Designing a Minibinder for a Sugar Transporter Subunit

How can a helical protein grip a surface that mixes greasy side chains, charges and exposed backbone? Covering nonpolar groups is favorable, but polar groups stripped of water need new partners. This is the problem posed by a patch of loops and strands on our target, the PTS glucose/sucrose transporter subunit IIB from Lactobacillus.

Target sequence: MNSNYQEVAKKILVAVGGAENIDEVFNCIARLRFYLKDSNKINYQELELIPEVSESKFEDGQLQILLGQDVEKYYQVLINLMKQTDANRGVKKMSKADEKKKTS

Starting minibinder, 90 residues: MSERERELRRLFRILIRRLREYRDPFLSNFAEDLEYAFEQLMEDPSEENVEWMIKSLEKLRRYVDEHFDDEEIEELLDRIIRLVREIYGQ

Predicted complex (target, then binder):
């Protein structure tokens, strides 16, 4: 199995406490970035075991996971996994404020 | 290090400084991630890393255009993209 975006995204999802623990997730250029409901559920040891994760850290209330060039592919797979668990729809990058504006 | 690489590094440092002067969390996130992509390019100027750097700069340019309308940063991004293509063949 070549590039395994699904397997890696599943491991990340478990390591951050599951879809129910995610308030927002987005990506920029290289990092997957999370705002979590309960940061105590972060399993850093699990993140460290994922070879594709070059770095993880928690700063200013944000969990940051360095994935490099393929971050958007990991993001897309993660969002699809969150849909499967019937989690909320924080699927769009940096879109929470936009959703408030759009509704009604 | 060539003169064009020196100029690229200089322009990139100016870009990062200007992004951080906004004190906007999202621009700070972009700056941090862009520094990582630039480091990868400087270590290994493969076609893959060149393409990634250009796409990353274009992504930031779109974000700046949509949220800040900062002509100076947009012009700086265009200069950096052009220089990356001149130095590394794309």
């Amino acid at each position: 199995m070549n590039s395994n975006y699904q397997e890696v995204a599943k491991k990340i999802l478990v390591a951050v406490g599951g879809a129910e623990n995610i308030d927002e997730v987005f990506n920029c250029i290289a990092r997957l970035r999370f705002y979590l409901k309960d940061s105590n559920k972060i399993n850093y040891q699990e993140l460290e075991l994922i070879p594709e994760v070059s770095e993880s850290k928690f700063e200013d209330g944000q969990l940051q996971i360095l994935l490099g060039q393929d971050v958007e592919k990991y993001y897309q797979v993660l969002i699809n996994l969150m849909k499967q668990t019937d989690a909320n729809r924080g699927v769009k990058k940096m879109s929470k404020a936009d959703e408030k504006k759009k509704t009604s | 290090m060539s003169e064009r690489e020196r100029e690229l590094r200089r322009l990139f440092r100016i870009l990062i400084r200007r992004l951080r002067e906004y004190r906007d969390p999202f621009l700070s996130n972009f700056a941090e991630d862009l520094e990582y992509a630039f480091e990868q390019l400087m270590e290994d100027p493969s076609e893959e890393n060149v393409e990634w750097m250009i796409k990353s700069l274009e992504k930031l340019r779109r974000y700046v255009d949509e949220h800040f309308d900062d002509e100076e940063i947009e012009e700086l991004l265009d200069r950096i993209i052009r220089l990356v293509r001149e130095i590394y063949g794309q």

All structures and binding changes here are computed, and none has been checked by experiment. Each trial mutates the working design, meaning the best so far. Target residues are always labelled as such; all others belong to the binder.

Problem: L34 rests against target I29, and Y36 against target L66, both from helix 2. Predict the consequence of L34F with Y36N for target engagement.

Solution: Probably much weaker engagement. No reliable binding arrangement emerges. Phenylalanine may crowd target I29, while asparagine offers target L66 little nonpolar surface. We keep the starting design.

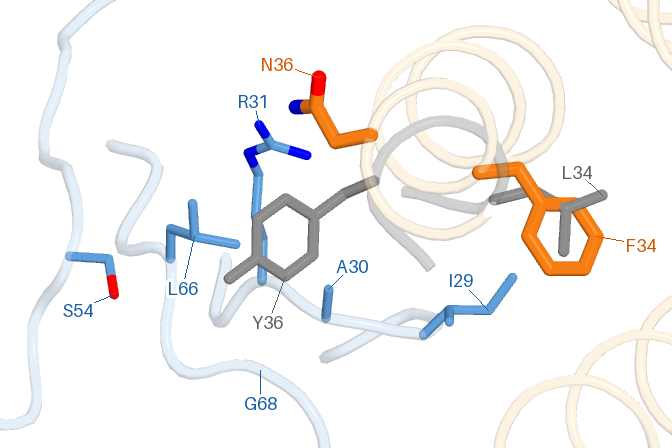
Y36N and L34F overlaid on the working design's pose near target I29 and L66, with old side chains gray, new ones orange and target residues blue. Throughout, dashed lines are the polar contacts of just the one model drawn; the description keeps to bonds found in a majority of the models.

Problem: N29 hydrogen-bonds to target R33, and E32 forms salt bridges with target R31, R33 and K57. From helix 3, K59 bonds to target N27, C28 and E72. Do N29P, E32K and K59E tend to improve or spoil binding?

Solution: They are predicted to spoil it badly, leaving no dependable complex. Proline can disrupt a helix, and both charge reversals plausibly turn attraction into repulsion.

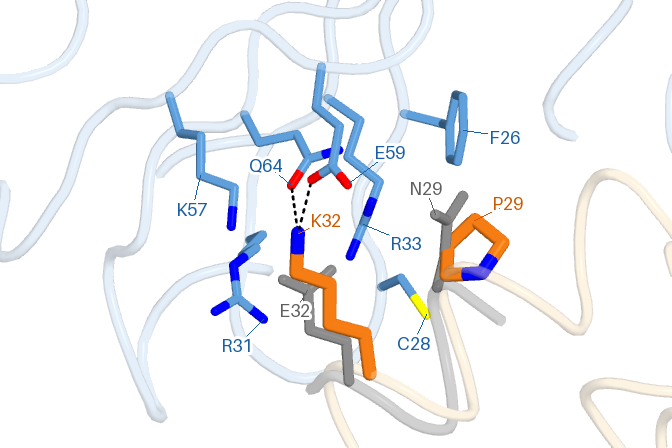
E32K and N29P beside target R31, R33 and K57.

Problem: N29 bonds to target R33, while E48 in helix 3 leans on target Q69. Could N29R with E48Y cost the binder some grip?

Solution: Yes, the modelled grip loosens sharply, and the binder cannot be placed with confidence. Arginine may repel target R33, though the tyrosine could also contribute.

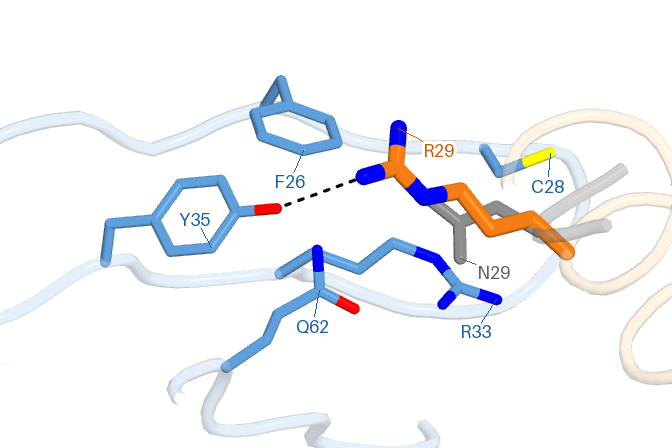
N29R near target F26, R33 and Y35.

Problem: Consider N29 again, beside target R33, along with S56, which touches target I29 from helix 3. N29E with S56D: gain, loss, or wash?

Solution: A large predicted loss. E29 makes a salt bridge to target R33 and a hydrogen bond to target Q62, but binder F26 leaves target F26. D56 lies against target I29, where burying a charge may cost more than the new bonds repay.

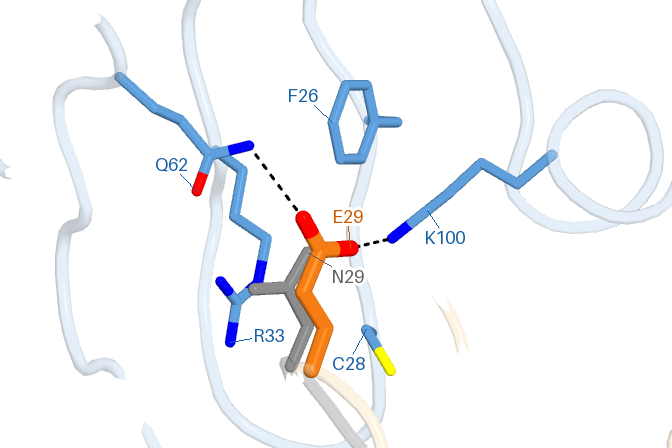
N29E with target F26, R33 and Q62.

Problem: D33, in helix 2, nestles against target C28 through R31, hydrogen-bonds to the backbone of target I29, A30 and R31, and pairs with the charges of target R31 and R33. L34 touches target I29. Categorise D33N with L34V: affinity-enhancing, affinity-reducing, or affinity-neutral.

Solution: Strongly affinity-reducing, by prediction. The binder relocates, with N33 meeting target P51 and E52 and V34 finding no lasting partner. Asparagine nearly matches aspartate's shape, so charge may be what matters, although the shorter valine confounds the comparison.

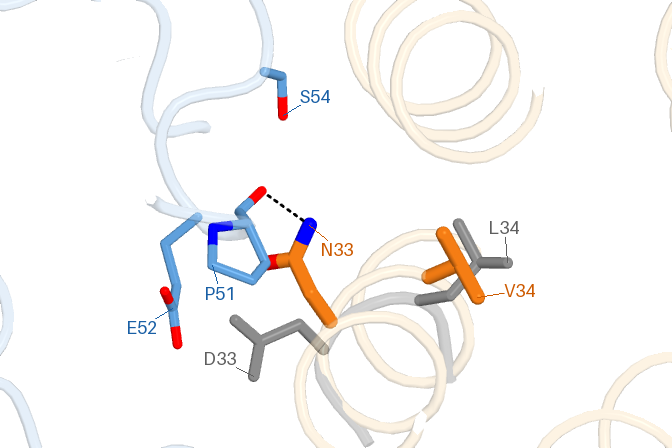
D33N and L34V near target P51 and E52, with the old binder overlaid on the variant's pose.

Problem: E32 and D33 both pair with target R31 and R33, and D33 also holds the loop backbone. What do E32T and D33G do to engagement?

Solution: They probably weaken it greatly. T32 only grazes those arginines, and G33 hardly reaches target I29. The binder shifts, and F26, N29 and K59 lose contacts too, suggesting that the acidic pair helps position the wider interface.

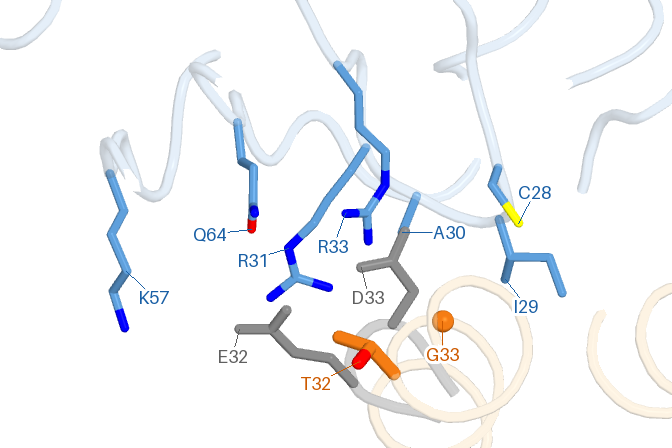
D33G and E32T facing target I29, R31 and R33.

Problem: N29 hydrogen-bonds to target R33, and N49, in helix 3, to target Q69. Would you expect N29R with N49D to improve or spoil binding?

Solution: Expect them to spoil it severely. D49 keeps its bond. R29 reaches target F26 and Y35 but sits close to the positive target R33, while F26, E48 and K59 lose contacts. Bulk and repulsion are plausible causes.

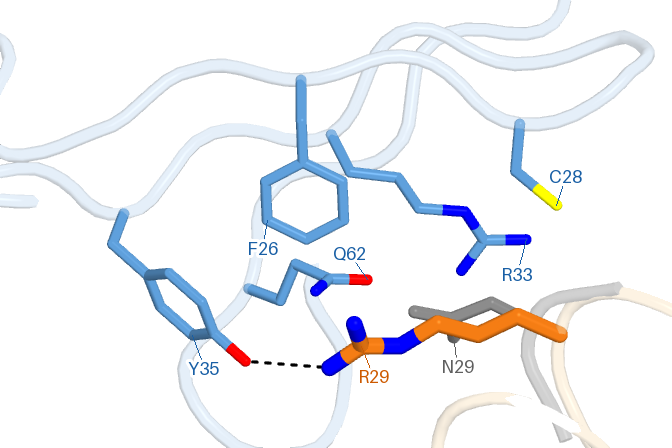
N29R among target F26, R33, Y35 and Q62.

Problem: F26, in helix 2, lies against target F26, while E32 and D33 engage target R31 and R33. Could F26A, E32Q and D33K loosen the grip?

Solution: Yes, the computed grip loosens. The binder docks differently: K33 contacts target E52, S54 and L67, while A26 and Q32 merely brush the surface. Lysine probably suits the original arginine-lined site poorly.

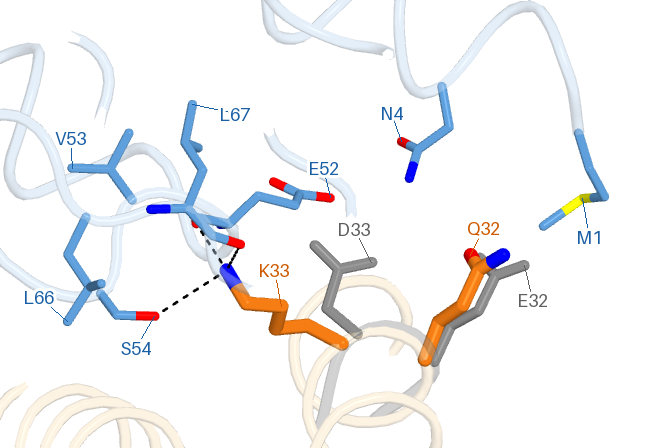
D33K and E32Q near target E52, S54 and L67, with the old binder overlaid on the variant's pose.

Problem: D33 holds the target loop, and E48 touches target Q69. A quick check on D33F with E48H: gain, loss, or wash?

Solution: A heavy predicted loss, with no trustworthy placement. A likely reason is that a phenyl ring can replace neither aspartate's hydrogen bonds nor its charge.

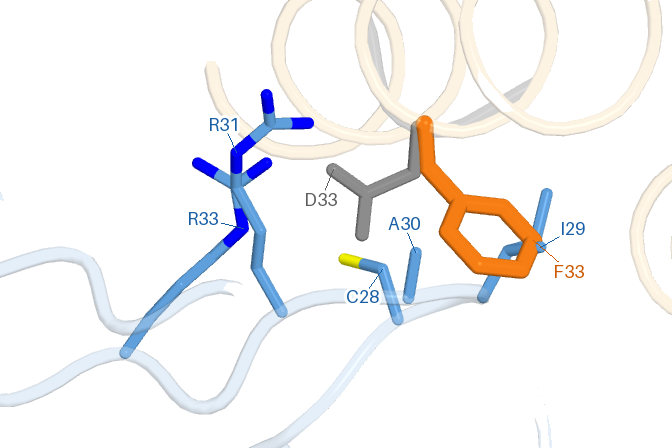
D33F overlaid on the working design's pose beside target I29, A30 and R31.

Problem: D33 bonds to the backbone of target I29, and L34 rests against that same residue. Does D33F with L34F enhance affinity, reduce it, or leave it alone?

Solution: Predicted affinity falls steeply, and no convincing complex forms. Adjacent rings may crowd the loop while leaving its backbone without a partner.

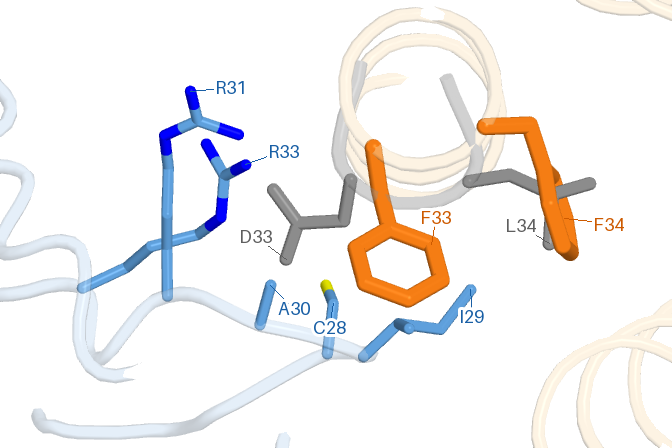
D33F and L34F overlaid on the working design's pose near target C28, I29 and R33.

Problem: Y36 covers target L66. K59 hydrogen-bonds to target N27 and the backbone of target C28, and pairs with target E72. Predict the effect of Y36V with K59I on engagement.

Solution: Probably far weaker engagement. V36 contacts target A30 and L66, but I59 has no steady partner, and D33 loses its bonds to the backbone of target I29 and R31. The lysine may help keep the loop aligned, though its effect is not isolated.

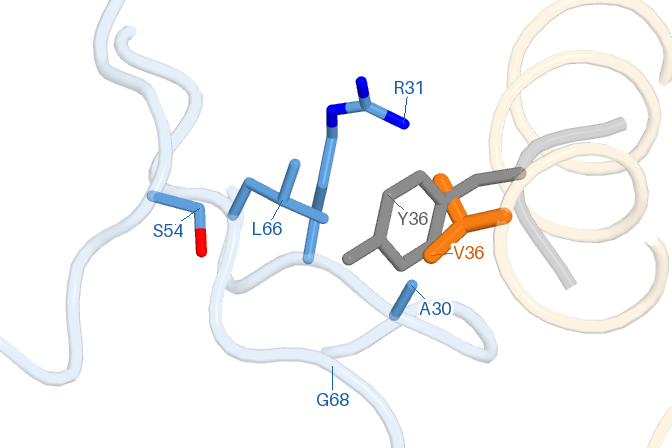
Y36V beside target A30 and L66.

Problem: In helix 2, F30 touches target C28 and I29, and A37 just brushes target I29, which S56 also contacts. Are F30Y, A37V and S56G likely to improve or spoil binding?

Solution: They are predicted to improve it, and all three enter the working design. Y30 keeps the ring's contacts, V37 presses on target I29, and G56 scarcely touches it. W52, in helix 3, trades packing against that residue for a hydrogen bond to its backbone, while E32 loses its salt bridge to target R31. Redistributing bulk may seat the loop better.

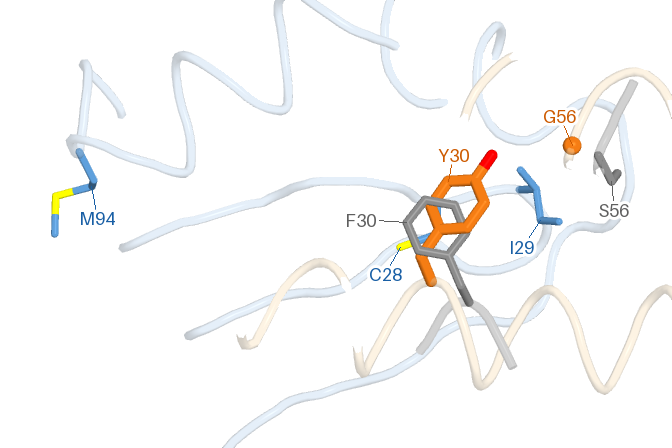
F30Y and S56G around target C28 and I29.

Problem: D33 and L34 still meet the loop at target I29, and K59 bonds to target N27 and C28. Could D33Y, L34F and K59R cost some grip?

Solution: Yes, a great deal of the predicted grip goes, and the placement becomes uncertain. Arginine preserves the charge at 59, so suspicion falls mainly on the rings and the missing aspartate.

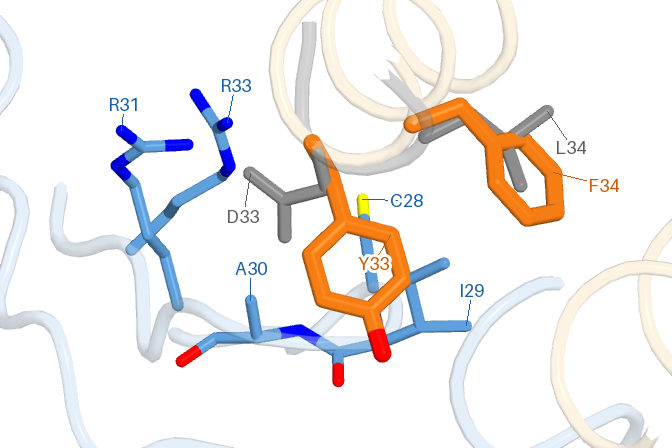
D33Y and L34F overlaid on the working design's pose near target I29, R31 and R33.

Problem: L34 and V37 both lean on target I29. L34W with V37W: gain, loss, or wash?

Solution: A large computed loss, without a credible docking. Two tryptophans probably overfill a space that suits smaller nonpolar side chains.

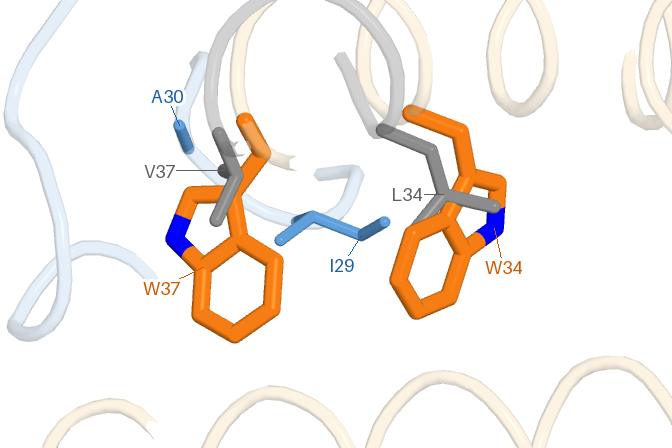
V37W and L34W beside target I29 and A30.

Problem: F26 now touches target F26 and C28, while I80, in helix 4, makes no lasting target contact. Classify F26H with I80M as enhancing, reducing or neutral for affinity.

Solution: Enhancing, by prediction, so both are carried forward. H26 only skims target F26, and M80 remains off the interface. E32 gains a backbone hydrogen bond to target R31, K59 settles against target C28, and V37 loses its packing with target I29. These contacts do not clearly explain the gain.

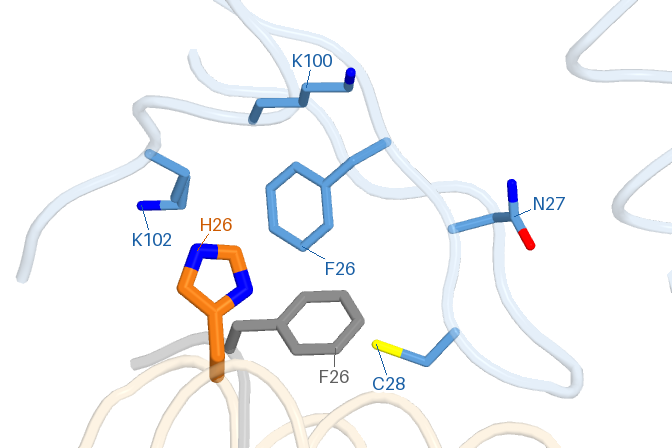
F26H near target F26, N27 and C28.

Problem: E32 bonds to target R31 and R33, D33 holds the loop backbone, and L34 touches target I29. How does engagement respond to E32N, D33Y and L34M?

Solution: It probably becomes much weaker, with no dependable arrangement to inspect. Losing D33 is the likeliest cause, given the earlier trials.

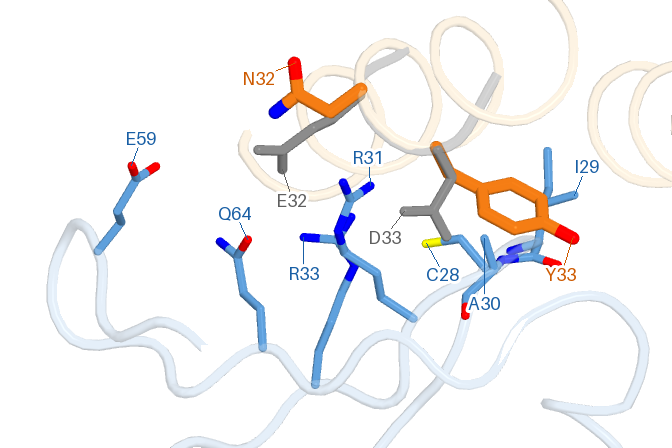
D33Y and E32N overlaid on the working design's pose beside target R31, R33 and E59.

Problem: N29 hydrogen-bonds to target R33. E32 pairs with that arginine but also lies near the negative target E59. Do N29S and E32Q tend to improve or spoil binding?

Solution: The prediction is that they improve it, and both join the working design. S29 keeps the bonds to target R33, adds one to target Q62 and touches target F26. Q32 rests on target R31 and hydrogen-bonds to target R33 and Q64, while H26 gains a bond to target E24. Serine may allow a closer fit, and glutamine may relieve repulsion from target E59. The earlier loss with E32Q plausibly reflects its companions, especially D33K.

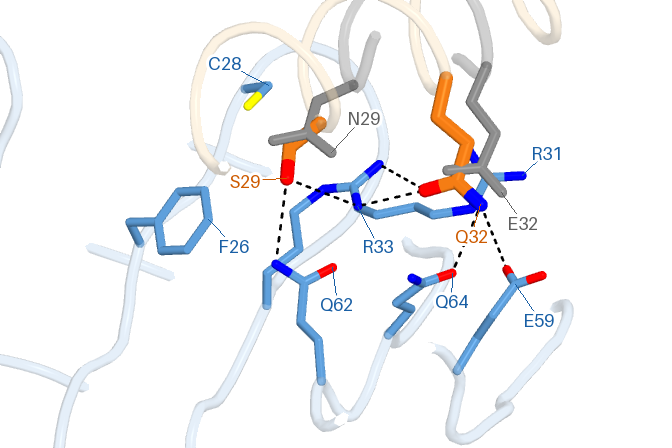
N29S and E32Q with target R33, E59, Q62 and Q64.

Problem: D33 engages the loop backbone and target R31 and R33, whereas D65, in helix 3, has no steady target partner. Could D33W with D65Y weaken the grip?

Solution: Yes, the modelled grip weakens greatly. The binder moves, putting W33 against target P51 and E52, and Y65 finds no lasting contact. Tryptophan presumably cannot fit or bond where aspartate does.

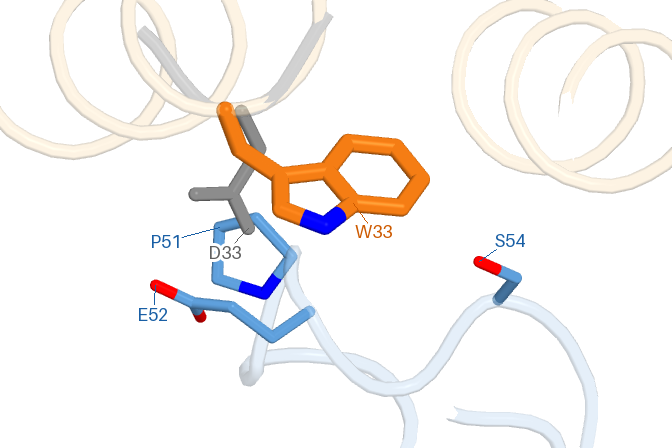
D33W near target P51 and E52, with the old binder overlaid on the variant's pose.

The best design carries F26H, N29S, F30Y, E32Q, A37V, S56G and I80M. It is predicted to bind far better than the start, with a confidently modelled interface.

Final sequence: MSERERELRRLFRILIRRLREYRDPHLSSYAQDLEYVFEQLMEDPSEENVEWMIKGLEKLRRYVDEHFDDEEIEELLDRMIRLVREIYGQ

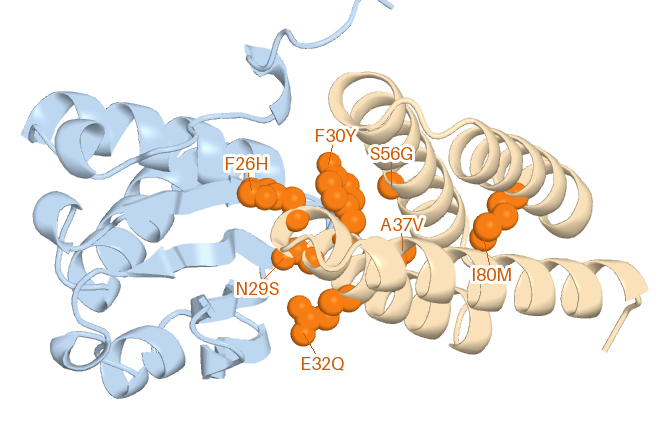
The whole final complex, with the target pale blue, the binder pale orange and side chains that differ from the start as orange spheres.

What, then, does this target want? The predictions favor aspartate at 33, where a small, negative side chain can meet both the loop backbone and target R31 and R33. Around target I29 they favor an aromatic ring at 30, leucine at 34, and valine at 37 together with glycine at 56. Y36 covers target L66, W52 bonds to the loop and lies against target A30, G68 and Q69, and K59 links target N27, C28 and E72. Along the strands, the preference is for hydrogen-bonding side chains: histidine at 26, serine at 29 and glutamine at 32.

Because every trial combines mutations, these individual preferences remain inferences. With that caution, the predictions argue against replacing D33 or K59, putting large rings at 34 or 37, placing proline or a charged side chain at 29, or pressing an acid against target I29 from position 56.